Mutating a helical minibinder against GfcR

The site on GfcR, an archaeal transcriptional regulator, posed a problem of mixed chemistry. Nonpolar side chains lay among charged and polar groups, so a binder had to cover greasy surface without stranding groups that need water or a hydrogen-bond partner. Nothing here rests on binding measurements; all structures and outcomes were predicted.

Target sequence: MKSLEELYNRALELKNKGMSDKEISTELHLSVNTITWLLSKDLKGNSVSDTKIGWRSVGVYGNRIEKIAEVMADIVTEEISLDNVTSIIGITINGIPYATMLSDLLDRELIVYRPHPSGKEGMFSSNFAGVKGKKIVIIDDVISTGETMKRTIEDVHNQGGEVVLCVVLVSKLNSDEINNVPVRSLIRATMVG

Starting binder: GDDDDDLAALEAILLEAQKAAAGGGDRKDFVEVYIEFVEAYEELLEDDDDDDDLDEELEELLEAFIDIFASALAQADERRRRRRRR

Co-folded model of the target and the binder:
Amino acid sequence: MKSLEELYNRALELKNKGMSDKEISTELHLSVNTITWLLSKDLKGNSVSDTKIGWRSVGVYGNRIEKIAEVMADIVTEEISLDNVTSIIGITINGIPYATMLSDLLDRELIVYRPHPSGKEGMFSSNFAGVKGKKIVIIDDVISTGETMKRTIEDVHNQGGEVVLCVVLVSKLNSDEINNVPVRSLIRATMVG
Amino acid sequence: GDDDDDLAALEAILLEAQKAAAGGGDRKDFVEVYIEFVEAYEELLEDDDDDDDLDEELEELLEAFIDIFASALAQADERRRRRRRR
């Protein structure tokens, strides 16, 4: 049986069929306290926090994405001189709309980075600019654990580029940096508890 | 929805992107098509119940879409390239 998410989904299924927490406890061989904890904890909120922080009123309209990219451009110019920025990386999938608009606003190259599904080394799309010798701002929509961003920074550095700033729509990090690269966000989401 | 219907929707969006590129759409048009693709892609990804064959097909569709998007954007940007180089 898979992880905690599978137990949550199973418990929720049984609950929706009308079983009590005690009956679910017996069925799944878990304590009643564990069942109550599973169903009272929003595990999708912790693992799928995107659905708890709704930005769909922005993310589905190109003109609103452009306005957010204008805010991102203001952040970039506040944090660093544009003379020190050659290129913008967009992280697929949801970072691309913002990075596309930002690269136009700042008149800089667009680089597209595709993370590896397992968290290993990703790919830079050959249809866009390369990273060698570049000074790069990375754009994404959400940073949760920071692992994707950390891998992206490492992959850029390994290919001879330099990441000077990361800008995202939402950050769940407690820190304002990753691998000594500053991270800025429009929204900070703080873990409660 | 049905996974086959969702895959067909993604393929239809790929065709829309190709047509928009040929028709001379602007950058906002391509971003809007990208958003439509992402919405359909993410819905299908959330329905993915550890089906490895579906995961592989989704990655292939994503790669194809990014290639089409890059081509469309490059064509749109060619009309504005001189202003970017000032």

The 86-residue binder laid its second helix against target I93, P97 and M101, while its third reached target R114 and N127. Each trial mutated the working design, meaning the best so far, and was compared with it. Residues belong to the binder unless marked as the target's.

In trial 1, predicted binding by the I66->L/F69->V variant trailed that of the starting design. I66 had grazed target V112 and its neighbors, and F69 had rested on target I96. The variant could not be placed reliably; valine may have been too short to replace the ring.

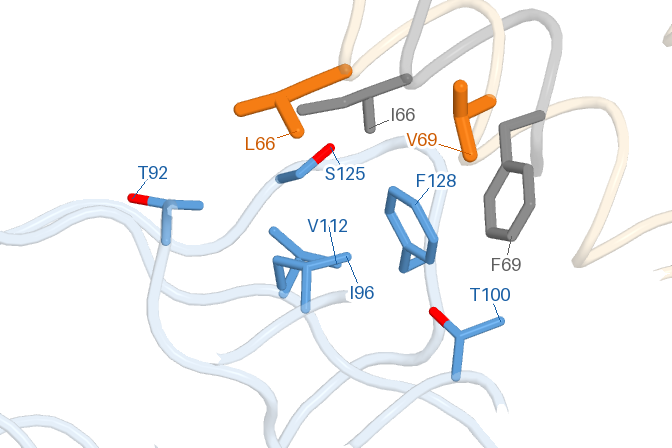
I66->L/F69->V near target I96, T100 and V112, with old side chains gray, new ones orange and target residues blue. Each close-up shows one of several predicted models, with close polar atoms joined by dashes; the text goes by what most predictions agree on, which may be fewer bonds.

For R27->H/I35->L/E63->D, the model expected binding to rise, and all three were kept. H27 still lay against target T100 and D104, and D63 preserved the salt bridge to target R114. L35, on helix 2, retained target I65 and traded V60 for Y61 and P97. Leucine's different branching may have suited this patch, though its contribution was not isolated.

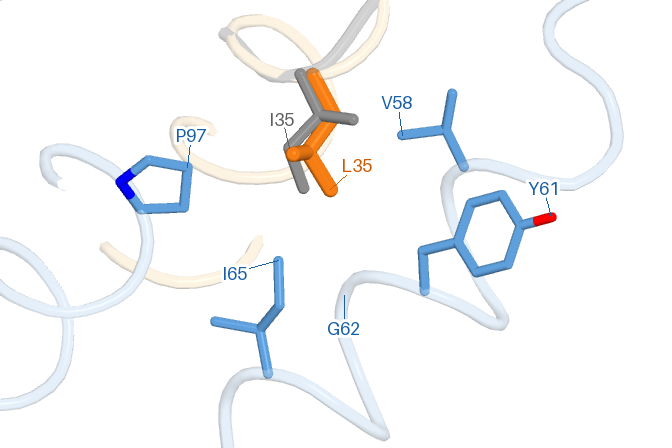
I35->L near target Y61, I65 and P97.

The computed verdict on A22->E/L35->F/E39->D was sharply reduced binding. No dependable pose emerged. Of the replaced residues only L35 had steadily touched the target, suggesting that a rigid ring crowded the space beside target I65 and P97.

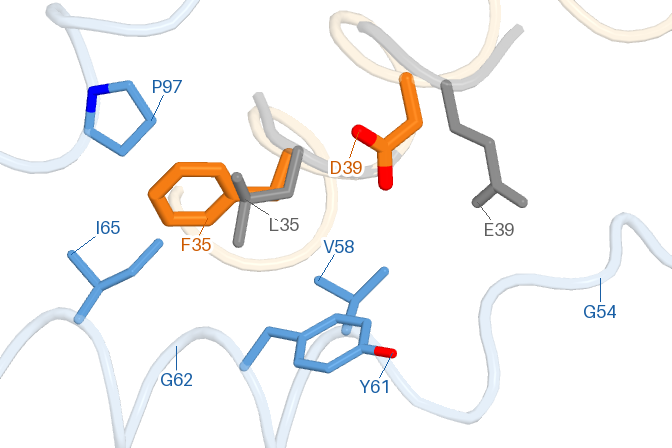
L35->F/E39->D near target Y61, I65 and P97.

Predicted binding by the L15->F/D67->W variant fell short of the working design's. L15 had no lasting contact, but D67 on helix 3 had hydrogen-bonded to target N127. Tryptophan removed that acceptor and added bulk, perhaps explaining why the pose became uncertain.

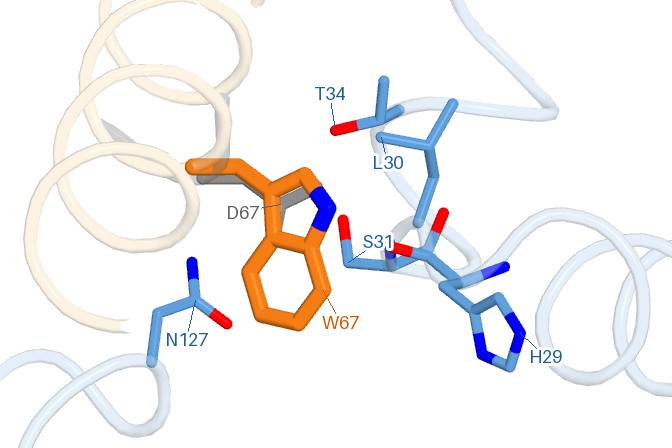
D67->W near target S31, T34 and N127.

For A21->Y/A22->W/E32->M, the model expected binding to hold. On helix 1, where the alanines had been free of the target, Y21 brushed target L28 and W22 met target K2. M32 exchanged a faint touch on target G62 for V58 and G59. Extra contact brought no clear advantage, and the mutations were dropped.

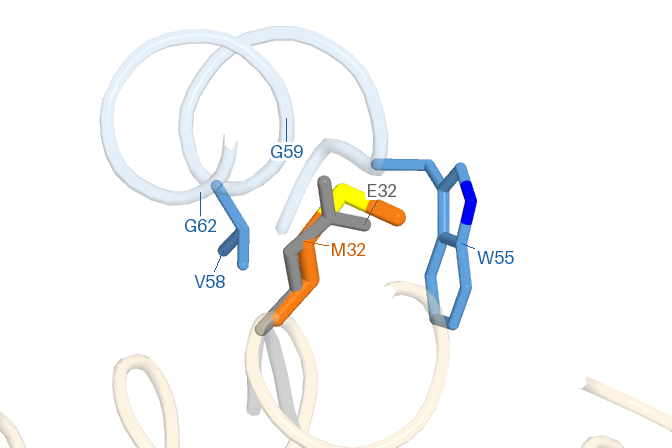
E32->M near target V58, G59 and G62.

The predicted verdict on I13->A/H27->F/E36->Y was much weaker binding. The variant found no trustworthy placement. Only H27 had been a steady contact, against target T100 and D104, polar neighbors that may suit histidine or arginine better than phenylalanine. Shortening I13 might also have loosened the binder's fold.

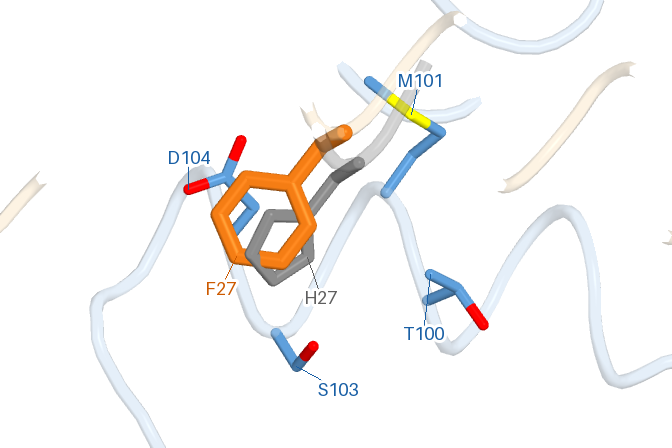
H27->F near target T100 and D104.

Modelled binding by the A12->F/V33->F variant resembled that of the working design, which was retained. Neither position engaged the target consistently before or after, so the rings apparently added little to the interface.

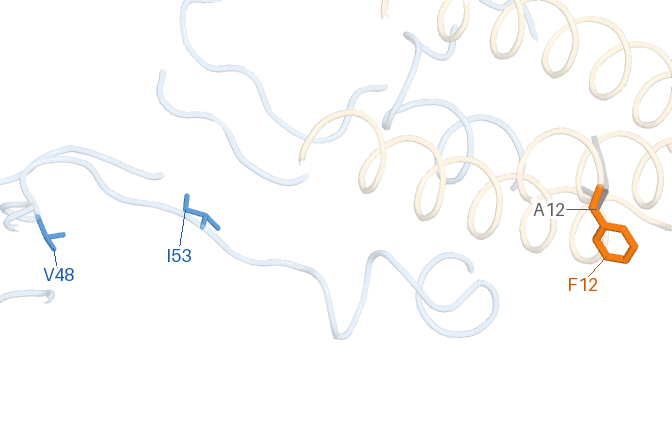
A12->F near target V48 and I53.

For K28->H/V31->Y/E36->I, the model expected binding to fall steeply. K28 had formed a salt bridge with target E66, V31 had nestled against target P97, T100 and M101, and E36 had no regular partner. The pose became unreliable, plausibly because histidine is shorter than lysine and mostly neutral, and tyrosine far larger than valine.

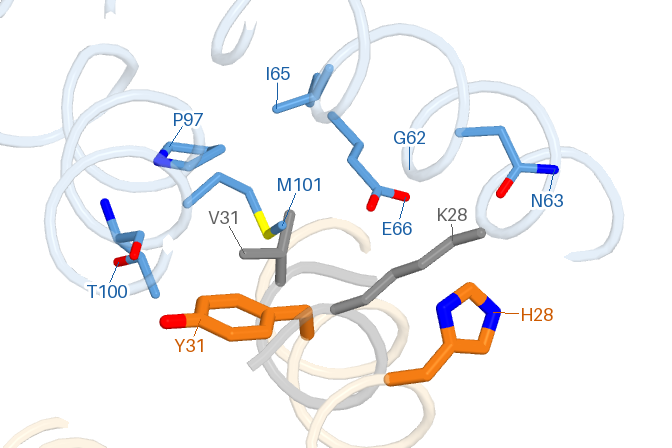
K28->H/V31->Y near target E66, P97, T100 and M101.

The computed verdict on K28->R/F69->H/A70->L was greatly improved binding, and this became the working design. In a shifted pose, R28 kept the bridge to target E66 and added contact with G62. H69 gave up target I96 but hydrogen-bonded to T100. Where A70 had touched target N127 and F128, L70 spread over target L110, V112, S125 and S126, its backbone hydrogen-bonding to N127. I66 and L73 also settled onto target V112 and L110, respectively. Helix 3 probably covered the nonpolar strand surface better, but the three mutations shared the credit.

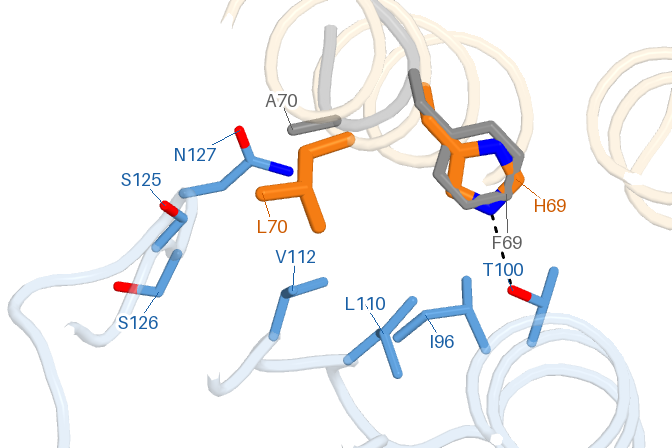
F69->H/A70->L near target T100, L110, V112 and N127.

Predicted binding by the V38->N/L73->A/R84->I variant lagged far behind the working design's, with no credible pose. V38 had covered target I93, L73 had spanned target T100 and L110, and R84 had paired with target D107. Each replacement removed the nonpolar surface or charge behind a contact, so any could have mattered.

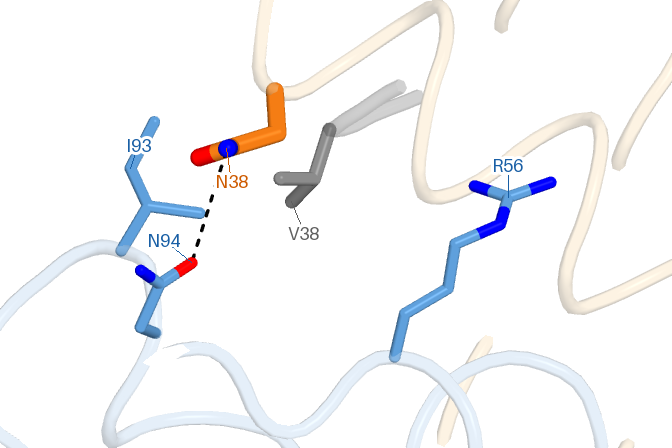
V38->N near target R56, I93 and N94.

For L35->W/E39->Y/S71->L, the model expected binding to drop heavily. It could not position the variant with confidence. E39 had no steady contact and S71 only skimmed target N127, so the likeliest cause was tryptophan overfilling leucine's place against target I65 and P97.

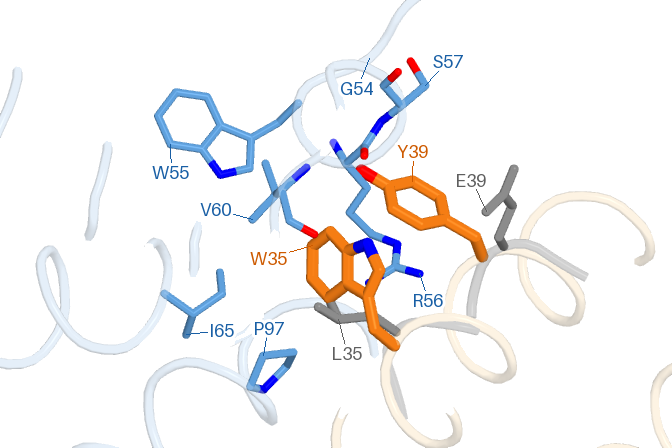
L35->W/E39->Y near target R56, I65 and P97.

The predicted verdict on E32->A/L35->F/R80->Q was greatly reduced binding. A32 lost the hydrogen bond to the backbone of target G62, and F35 left target I65 and P97 for G59. Neutral Q80 merely grazed target D104, where arginine had bridged both D104 and D107. The pose moved, and a new salt bridge from E59 to target R114 apparently could not compensate.

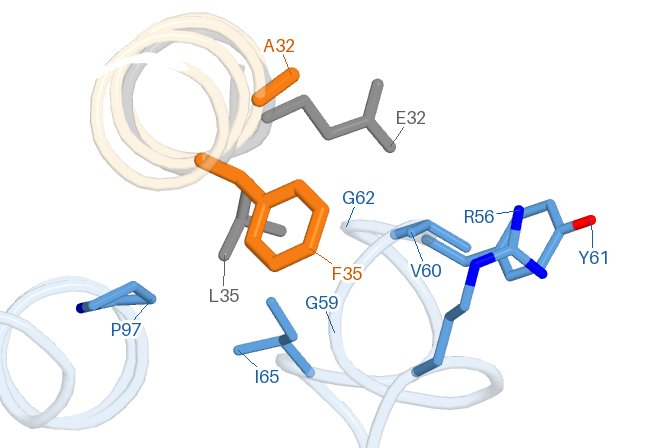
E32->A/L35->F near target G59, G62, I65 and P97.

Computed binding by the E32->M/Y34->I/L70->E variant was far below the working design's, and its placement was uncertain. Methionine had been tolerated at 32 earlier, pointing toward the other mutations. Isoleucine lacked the ring and hydroxyl with which Y34 covered target I93, I96 and P97 and bonded to the I93 backbone. Glutamate brought charge to leucine's place beside target L110 and V112.

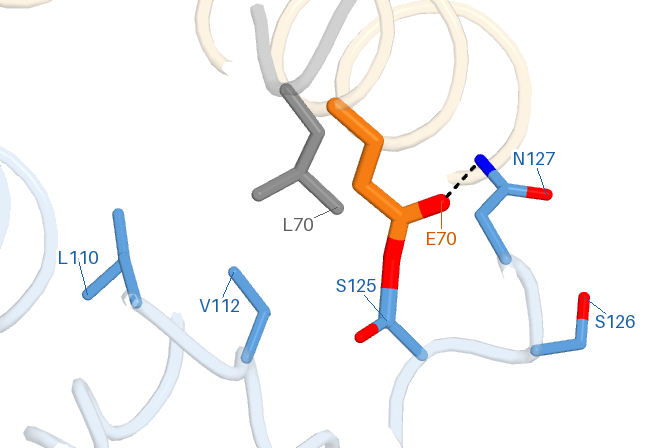
L70->E near target L110, V112 and S125.

For K19->Q/D63->Q, the model expected binding to rise, and both were carried forward. Position 19 had no stable contact either way. On helix 3, Q63 replaced the salt bridge with hydrogen bonds to target R114 and S125 and lay against R114 and M123. Its longer reach and its amide, both donor and acceptor, probably explained the gain.

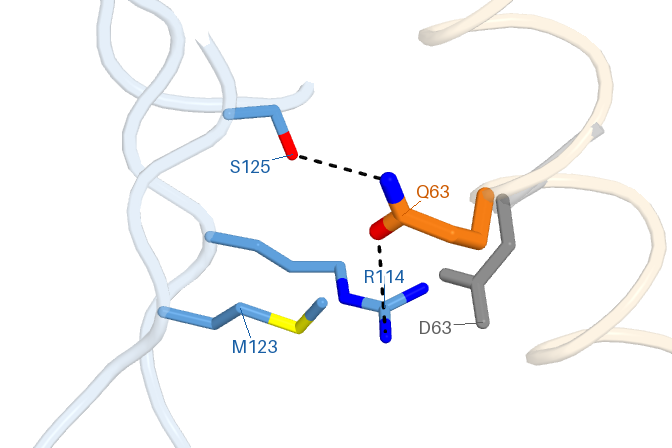
D63->Q near target R114, M123 and S125.

The computed verdict on Y34->F/Q63->E was much poorer binding, without a reliable pose. Both mutations preserved shape but removed a hydrogen-bond donor: the hydroxyl that reached the backbone of target I93, and the amide beside target R114 and S125. Glutamate had been workable at 63 in the starting design, making the hydroxyl a plausible but unproven cause.

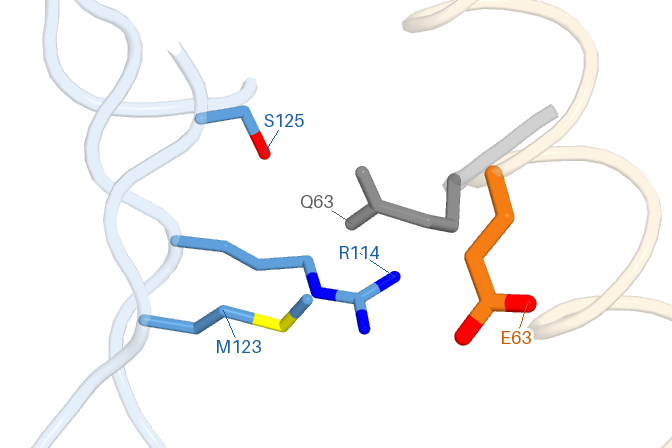
Q63->E near target R114, M123 and S125.

Predicted binding by the L62->A/L70->D variant trailed the working design's by a wide margin. L62 had leaned on target R114, and L70 on target L110 and V112. No convincing pose remained, perhaps because alanine withdrew surface while aspartate offered charge to a nonpolar patch.

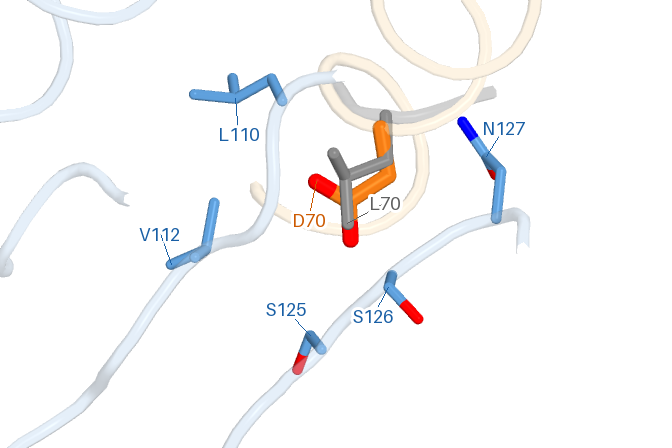
L70->D near target L110, V112 and S125.

For E59->N/Q63->D/A64->R, the model expected binding to fall sharply. The pose was poorly defined. E59 and Q63 had both held target R114, while A64 had no persistent contact. Aspartate had served at 63 before, but here it coincided with the loss of charge at 59, probably weakening the grip on that arginine.

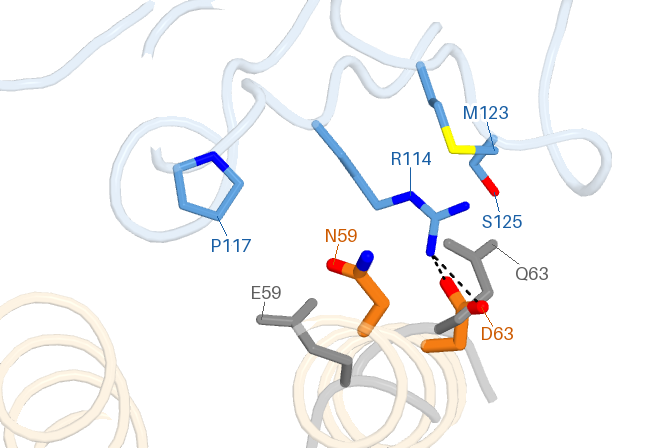
E59->N/Q63->D near target R114, M123 and S125.

The predicted verdict on L35->M/H69->Y/L70->Y was strongly reduced binding. M35 lost target V60 and I65 while reaching R56. Y69 kept the hydrogen bond to target T100 and touched I96, and Y70 bonded to the backbone of target L110 and N127 but left V112. As the pose shifted, Q63 lost its bond to target S125 and L73 left target L110. The larger rings may have made new contacts at the expense of the overall fit.

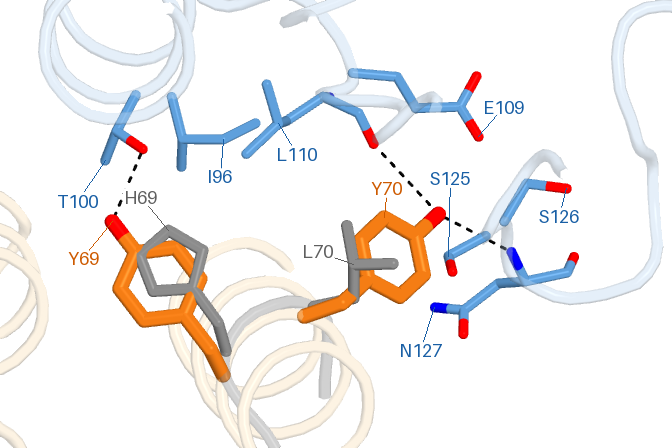
H69->Y/L70->Y near target T100, L110 and N127.

The best design overall came from trial 14 and carried K19->Q/R27->H/K28->R/I35->L/E63->Q/F69->H/A70->L. It was predicted to bind far better than the start, with a confidently modelled interface.

Final binder: GDDDDDLAALEAILLEAQQAAAGGGDHRDFVEVYLEFVEAYEELLEDDDDDDDLDEELEELLQAFIDIHLSALAQADERRRRRRRR

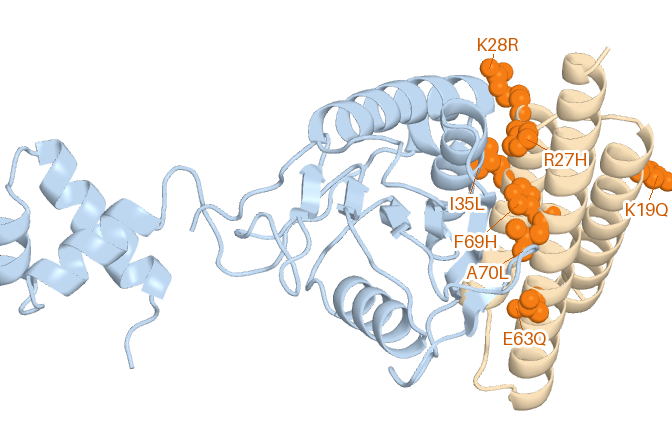
The final complex, with the target pale blue, the binder pale orange and side chains that differ from the start as orange spheres.

The predictions favored aliphatic side chains of moderate size on the target's nonpolar patches. On helix 2, these were V31 and L35 around target P97 and V38 on target I93, alongside Y34 with both its ring and its hydroxyl. On helix 3, they were I66, L70 and L73 across target V112 and L110.

Around these, the model preferred matched polar partners: histidines at 27 and 69 by target T100, R28 for target E66, R80 and R84 for target D107, and E59 with Q63 for target R114. Variants with aromatics at 31 or 35, acids or tyrosine at 70, or no tyrosine at 34 were all predicted to bind much worse, while added bulk at 12, 21, 22 and 33 offered no clear benefit. Because mutations came in groups, each single-position preference remained an inference.